The target is a NUDIX domain-containing protein from Pseudomonadota.

Target sequence: MDNKNYIKWLRSRVGNELILSPSVAAVIHDGNGRLLLQEKASGEPWSLPAGGIELGETPEEAVAREVMEETGYQVSASSVLGVFGGSSFRYRYPNGDQVEYVVTLFACKIEGGTGVPTDAETKSLRYFYRHEMPALALPYPLDILFGKY

Starting binder sequence: GKLKIKVKNGIITLDDEDGNKATVPAKKIAKMNDDDDDSEISIYAFELDGTLYHLSVKKSNKNPDVVKAYLFKAVGDDVTLIASDIIVDYDDDN

Folding the sequences together gives this model.
């Protein structure tokens, strides 16, 4: 079994059943206290750069990979802001797939990169002030997302 | 309609279905490997009519005739995908 795309492999065995998904998400601020969000081409709500942990990855490796894929930024994880999960972190995809996320939320620092996505899954990247925050797909507390800002 | 883009020797030519064409100099601002699907990604920046654009070009190492391109528009702090079903003619450069 290839350790890439673990969720696809699991779906081939369990179909649309509710699964737990070990996941990571990145909190990235600019120098003005704004939070980076992405808008998916699929029309989903704005979200943090985020994704599943693949077999053999550390959480830190996963968050760096997902941020690079989705935003084109090279980041390092500087700290864990929290671990989130439970029934409020469930999502049902249009195809019927059901997932309950267990998310390790990282504060991340941009180390480099272009800020240009490398595929068509990201429609938009934008920084938001706390007062401008759109609805998010998952119920992260704003105090956690913005911390000292 | 589909956008046609040619990339050759630091020059990008864009041709839409309406017969509008533009030829602009482009700067390769990044080159990286995508180990997941064994491809090479090059990212170009160019300006057209005062607007900044980025072109992400993904070329398969296994089948070099397979090239995908994604065009982004940059306005202030926003980066937005504006074309992803691009007919691309990609000539080798470093």

All structures and binding outcomes here are computed predictions, with no experimental measurements behind them.

## Variant 1

We begin with the binder mutations H54->V, Y70->A and L81->W, on successive strands. H54 rests against target V116, Y70 against target D119 and A120, and L81 against target A120 and K123, pairing its backbone with that of K123.

With these mutations, predicted affinity falls sharply, so the starting binder remains our working design. No reliable bound structure emerges. Shrinking two interface side chains while enlarging another may spoil the fit, but their effects cannot be separated.

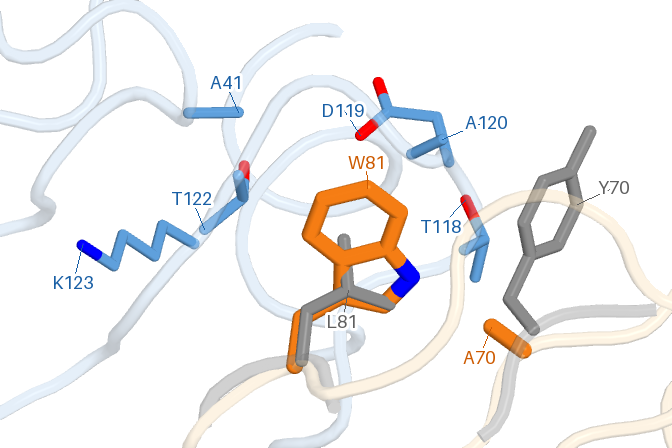
L81->W and Y70->A near target D119, A120 and K123, with old side chains gray, new ones orange and target residues blue. These views use one predicted model apiece and draw its polar contacts as dashes; the description keeps to bonds found in a majority of the models.

## Variant 2

I29->S replaces a strand residue touching target T114, and Y70->N removes the ring lying against target D119 and A120.

This variant is expected to bind on par with the working design and is not adopted. S29 only grazes T114, N70 keeps the A120 contact, and binder S56 loses its hydrogen bond to the backbone of target P117. The lost contacts seem to contribute little here.

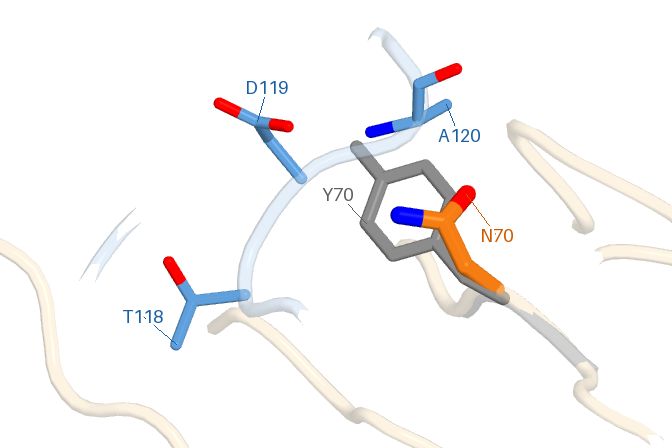
Y70->N beside target T118, D119 and A120.

## Variant 3

D36->P alters a loop residue that forms a salt bridge with target K4 but sits near the like charge of target E69. F72->M replaces a strand residue covering target V116 and P117.

The pair likely makes a looser binder, by prediction, and is dropped. P36 touches K4 without a charge to pair with it, M72 holds only P117, and binder S56 loses its hydrogen bond. Reduced packing on V116 is a plausible cost, though the loop change may also matter.

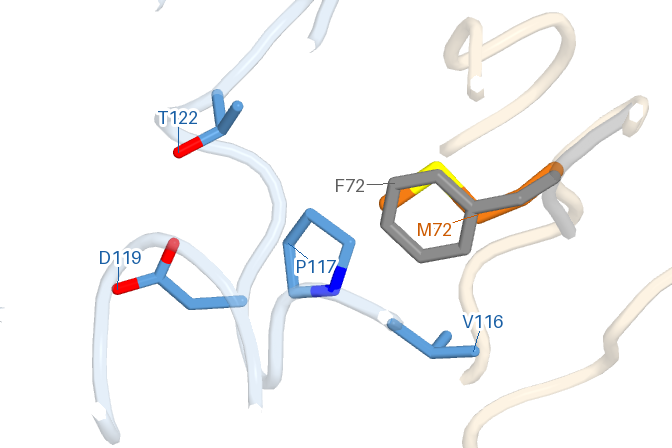
F72->M beside target V116 and P117.

## Variant 4

I43->V shortens a strand side chain touching target V116, while Y70->K replaces the ring against target D119 and A120.

The computed effect on binding is unfavorable, and neither mutation stays. V43 still meets V116, K70 hydrogen-bonds to the backbones of D119 and A120, and binder M32 reaches target T118. However, binder S56 loses its hydrogen bond and binder L81 leaves A120. The new bonds may not repay the lost packing.

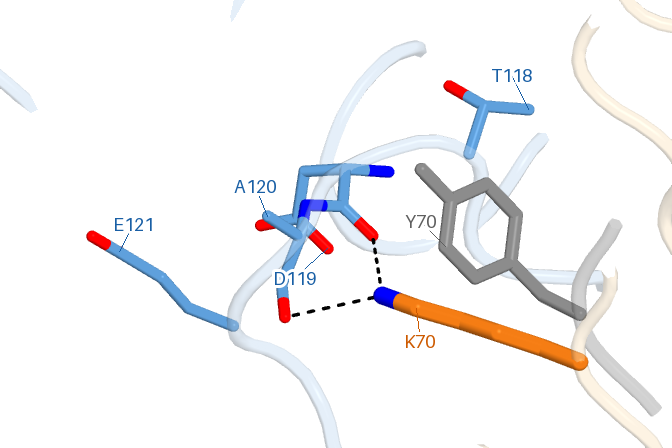
Y70->K near target D119, A120 and E121.

## Variant 5

D93->N removes a charge from a loop near the binder's C-terminus, where D93 has no lasting contact with the target.

The modelled grip is no tighter or looser than before, so the working design stands. N93 also makes no lasting contact, which probably explains the result, although binder Y70 now touches target T118.

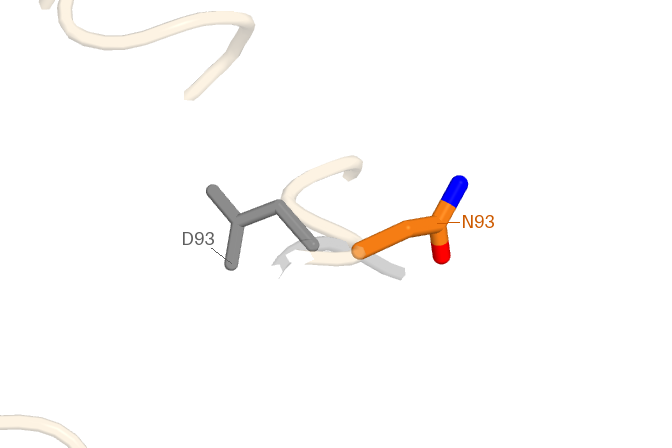
D93->N, with no target residue close enough to be drawn.

## Variant 6

Here D36->H, H54->Y and L81->P come together. D36 lies by target K4 and E69, H54 touches target V116, and L81 contacts target A120 and K123, bonding to the latter's backbone.

With these changes, affinity is expected to drop steeply, and we discard them. The binder cannot be placed on the target with confidence. Proline is the natural suspect, since it lacks the backbone NH used in strand pairing and distorts strands, but it is not tested alone.

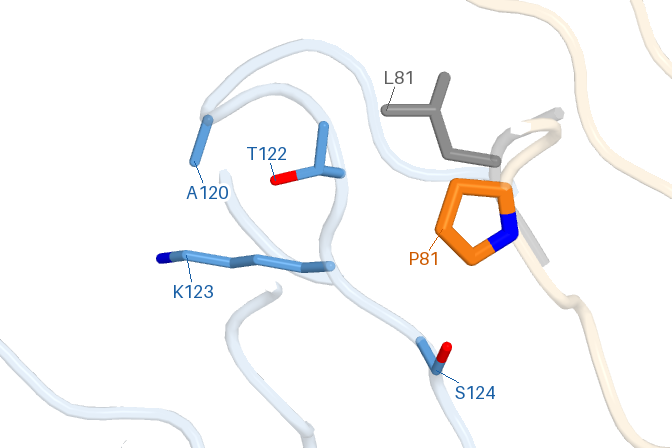
L81->P near target A120, K123 and S124.

## Variant 7

D78->S changes a strand residue that leans on target R126.

The variant will presumably bind much as the working design does, according to the prediction, and is set aside. S78 only brushes target L125 and R126, while binder T80 gains a hydrogen bond to target S124 and binder Y70 meets target T118. Either these gains compensate or the aspartate side chain matters little.

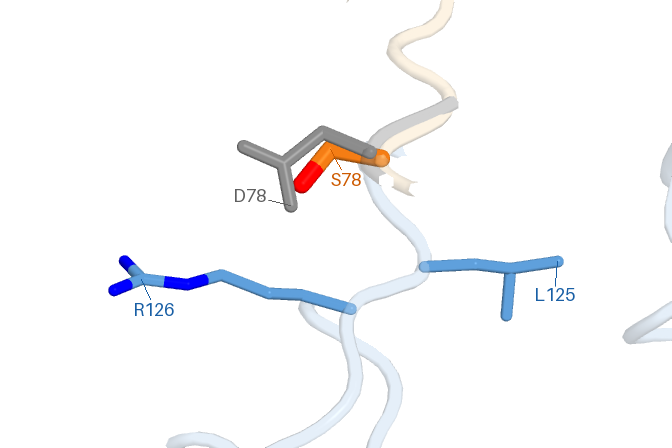
D78->S beside target L125 and R126.

## Variant 8

D36->K reverses the loop charge that pairs with target K4 and lies near target E69. S39->A changes a strand residue with no persistent target contact, and H54->Y enlarges the ring against target V116.

Together they make a binder predicted to be tighter, and all three enter the working design. K36 only skims K4 and E69, A39 remains out of contact, and Y54 rests on V116. Relief of repulsion from E69 or better coverage of V116 could explain the gain. Since H54->Y also appears in variant 6, tyrosine alone is unlikely to explain that loss.

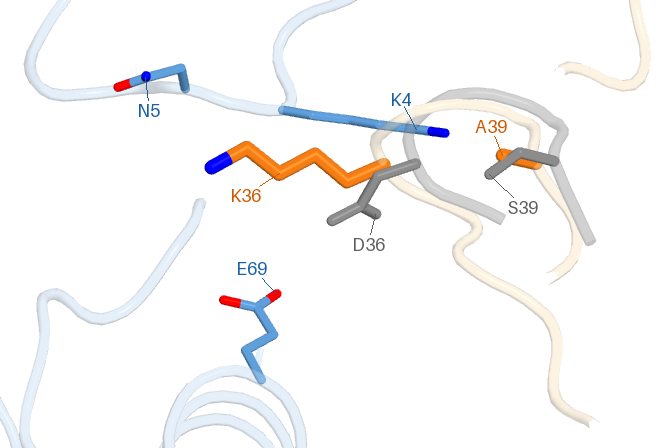
D36->K and S39->A with target K4, N5 and E69.

## Variant 9

I41->V, K58->G and Y70->F all trim strand side chains. I41 contacts target T118, K58 lightly touches target T118 and D119, and Y70 lies against target D119 and A120.

For modelled binding, the combination is unfavorable, and it is not retained. V41 keeps T118, G58 loses contact, and F70 touches T118, D119 and A120. These contacts do not readily explain the loss, though glycine may destabilize its strand.

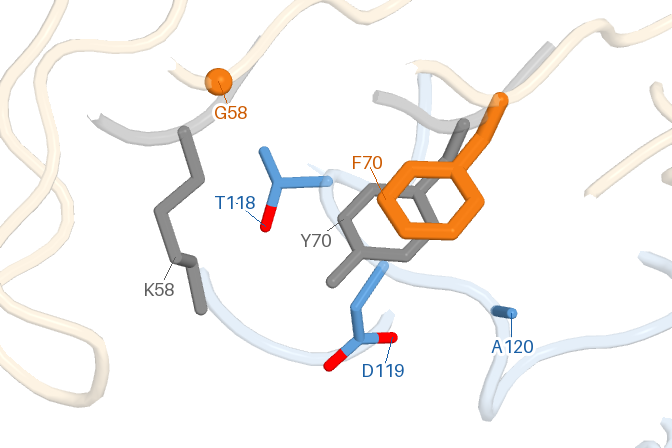
Y70->F and K58->G near target T118, D119 and A120.

## Variant 10

D78->Q puts a longer, neutral side chain in place of the aspartate against target R126.

The predicted hold on the target is about as firm as before, so D78 stays. Q78 also leans on R126. Together with the serine result, this suggests that position 78 needs no negative charge, despite the neighboring arginine.

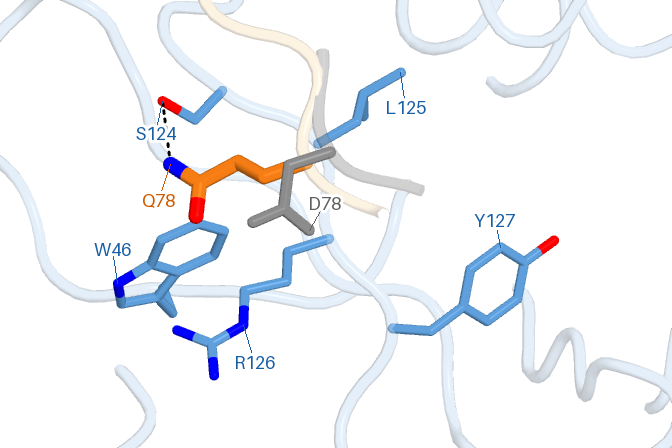
D78->Q near target L125, R126 and Y127.

## Variant 11

This variant combines A30->L, F72->K and T80->E, all on strands. A30 grazes target T114, F72 covers target V116 and P117, and T80 hydrogen-bonds to target S124.

With this set, computed affinity decreases greatly, and the working design is unchanged. Yet L30 settles against T114, E80 forms a salt bridge with target R126, and K72 hydrogen-bonds to the backbones of target P117 and D119. K72 still touches P117 but not V116, and binder Y70 leaves D119. Putting a charge on a nonpolar patch may cost more than the new polar contacts return.

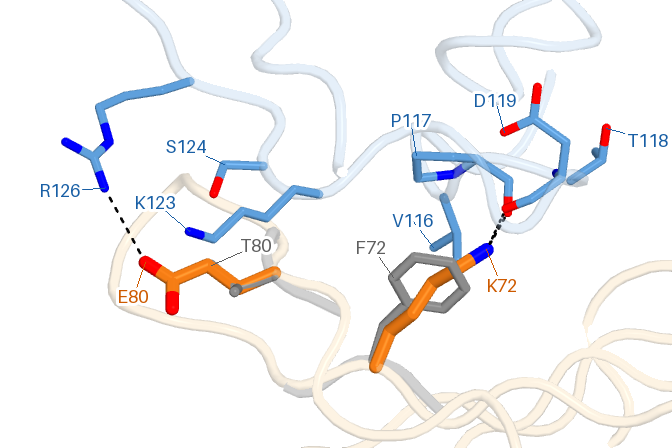
F72->K and T80->E with target V116, P117, D119, S124 and R126.

## Variant 12

D77->L replaces a loop aspartate that forms a salt bridge with target R34 but lies close to the negative charge of target D30.

The variant is expected to bind more strongly than the working design, and takes its place. L77 packs against target Y127, binder D78 gains a hydrogen bond to that residue's backbone, and binder V79 now contacts target P117 and L125. The gain belongs to this single mutation, probably because nonpolar packing and relief of repulsion outweigh the lost salt bridge.

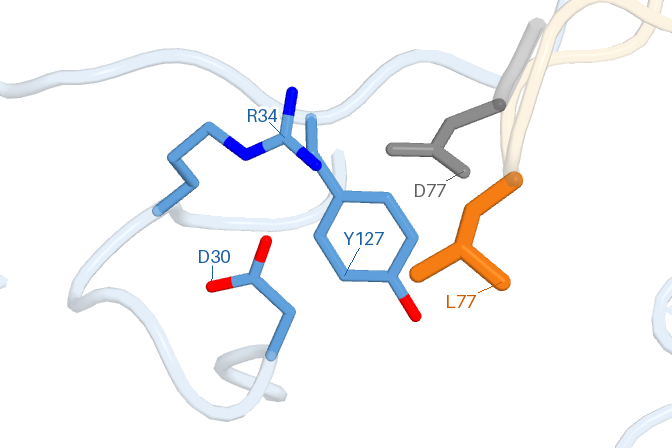
D77->L among target D30, R34 and Y127.

## Variant 13

Y54->F, F72->K and V79->F alter neighboring strands. Y54 touches target V116, F72 covers target V116 and P117, and V79 contacts target P117 and L125 while pairing with the L125 backbone.

These mutations make the binder far looser in the prediction and are rejected. There is no trustworthy complex to inspect. F72->K is shared with variant 11, which makes it a suspect, though a bulky F79 could also crowd the paired strands.

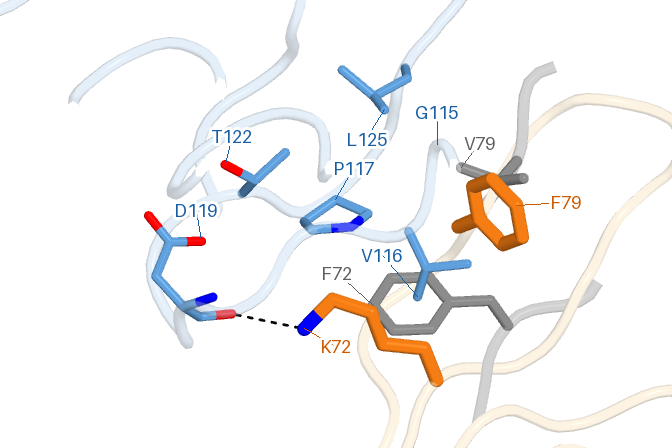
V79->F and F72->K near target V116, P117 and L125.

## Variant 14

I29->L and A30->L change strand residues that touch target T114, the alanine only lightly. L81->V shortens the side chain against target A120 and K123.

The expected effect on binding is unfavorable, so none is carried forward. Both leucines contact T114, and V81 keeps its packing and backbone bond with K123 but misses A120. Binder I43 leaves T114, and binder Y70 leaves target T118 and D119. Extra bulk near T114 or shorter reach at position 81 may shift how the binder sits.

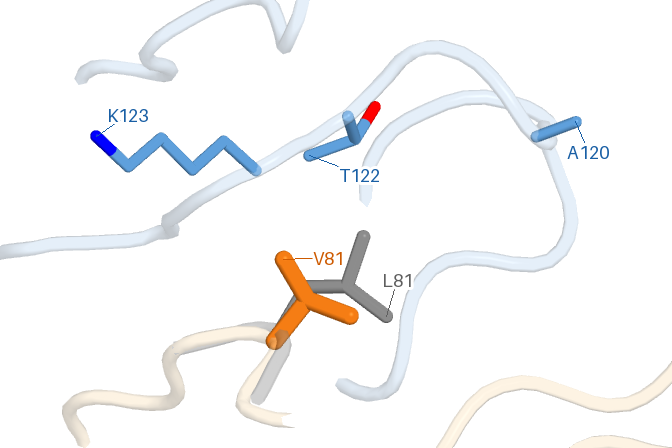
L81->V beside target A120, T122 and K123.

## Variant 15

Y70->R replaces the ring now lying against target T118, D119 and A120. It comes with D93->N, at the loop position lacking stable target contact.

The modelled grip is tighter than before, and both mutations join the working design. R70 forms a salt bridge with D119, hydrogen-bonds to the backbones of target D119 and T122, and touches A120. Binder M32 gains T118, while binder I43, V79 and L81 lose target T114, P117 and A120, respectively.

N93 remains out of contact and makes no clear difference in variant 5, so arginine probably deserves the credit. Its branched, charged tip may engage this target loop in a way lysine does not, although variant 4 also carries I43->V.

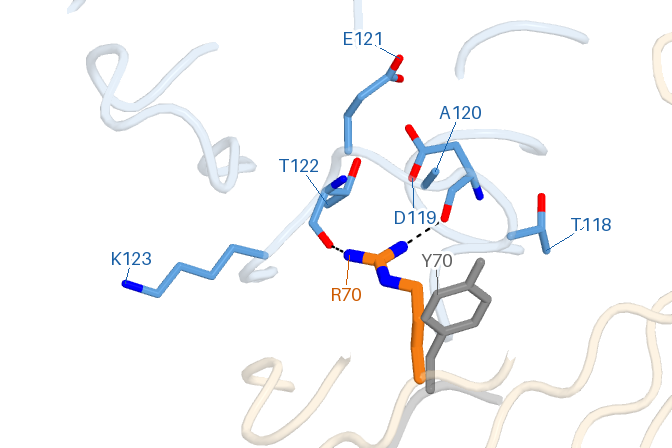
Y70->R with target D119, A120 and T122.

## Variant 16

A30->S, F72->Y and L81->Y each introduce a hydroxyl group on a strand. A30 brushes target T114, F72 covers target V116 and P117, and L81 packs and pairs with target K123.

With these substitutions, affinity is predicted to decrease, and we keep the working design. The new residues preserve those contacts, but binder R70 loses its salt bridge to target D119 and its bonds to the backbones of target D119 and T122. The larger tyrosines may disturb the arginine's placement.

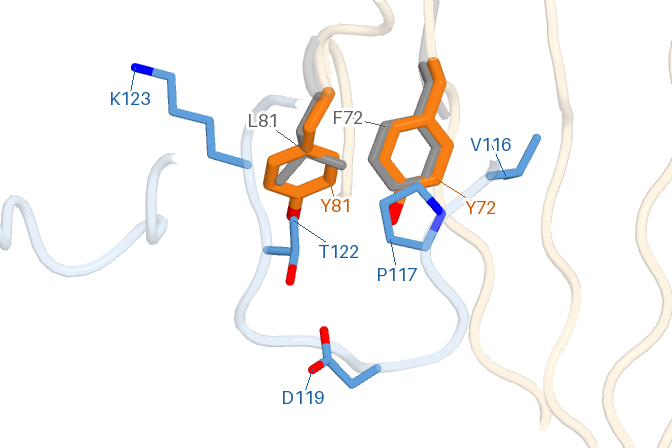
F72->Y and L81->Y near target V116, P117, D119, T122 and K123.

## What the target wants

The best design overall is variant 15, carrying D36->K, S39->A, H54->Y, Y70->R, D77->L and D93->N. It is predicted to bind far better than the starting binder, and its interface is modelled with confidence.

Final binder sequence: GKLKIKVKNGIITLDDEDGNKATVPAKKIAKMNDDKDDAEISIYAFELDGTLYYLSVKKSNKNPDVVKARLFKAVGLDVTLIASDIIVDYDDNN

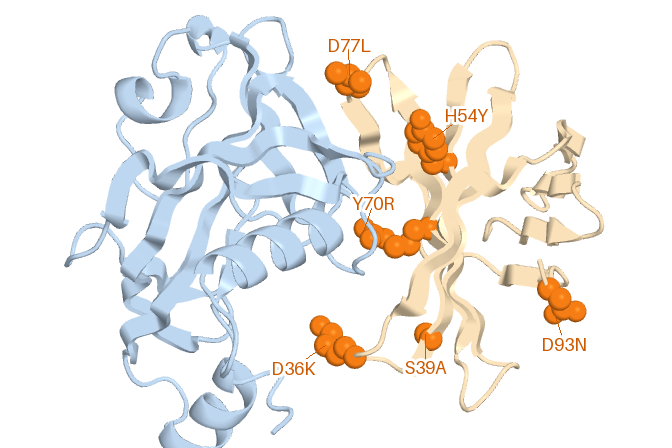
The whole final complex, with the target pale blue, the binder pale orange and side chains that differ from the start shown as orange spheres.

The predictions favor a binder that pairs with the target's strand, joining the backbones of binder V79 and L81 to target L125 and K123. Beside this pairing, nonpolar and aromatic side chains cover a target loop: binder I29 on T114, M32 on T118, I43 and Y54 on V116, and F72 on V116 and P117.

The best-supported gains come from leucine at binder position 77, against target Y127, and arginine at 70, engaging target D119 and the nearby backbone. Binder K36, A39 and Y54 are supported only as a group, while positions 78 and 93 tolerate the neutral polar residues tried.

The predictions argue against an aspartate beside target D30. They also discourage replacing binder F72, especially with lysine, or binder L81, especially with proline or tryptophan, although all of that evidence comes from combined mutations. Added polar contacts appear most useful when the nonpolar cover over target V116 and P117 stays intact.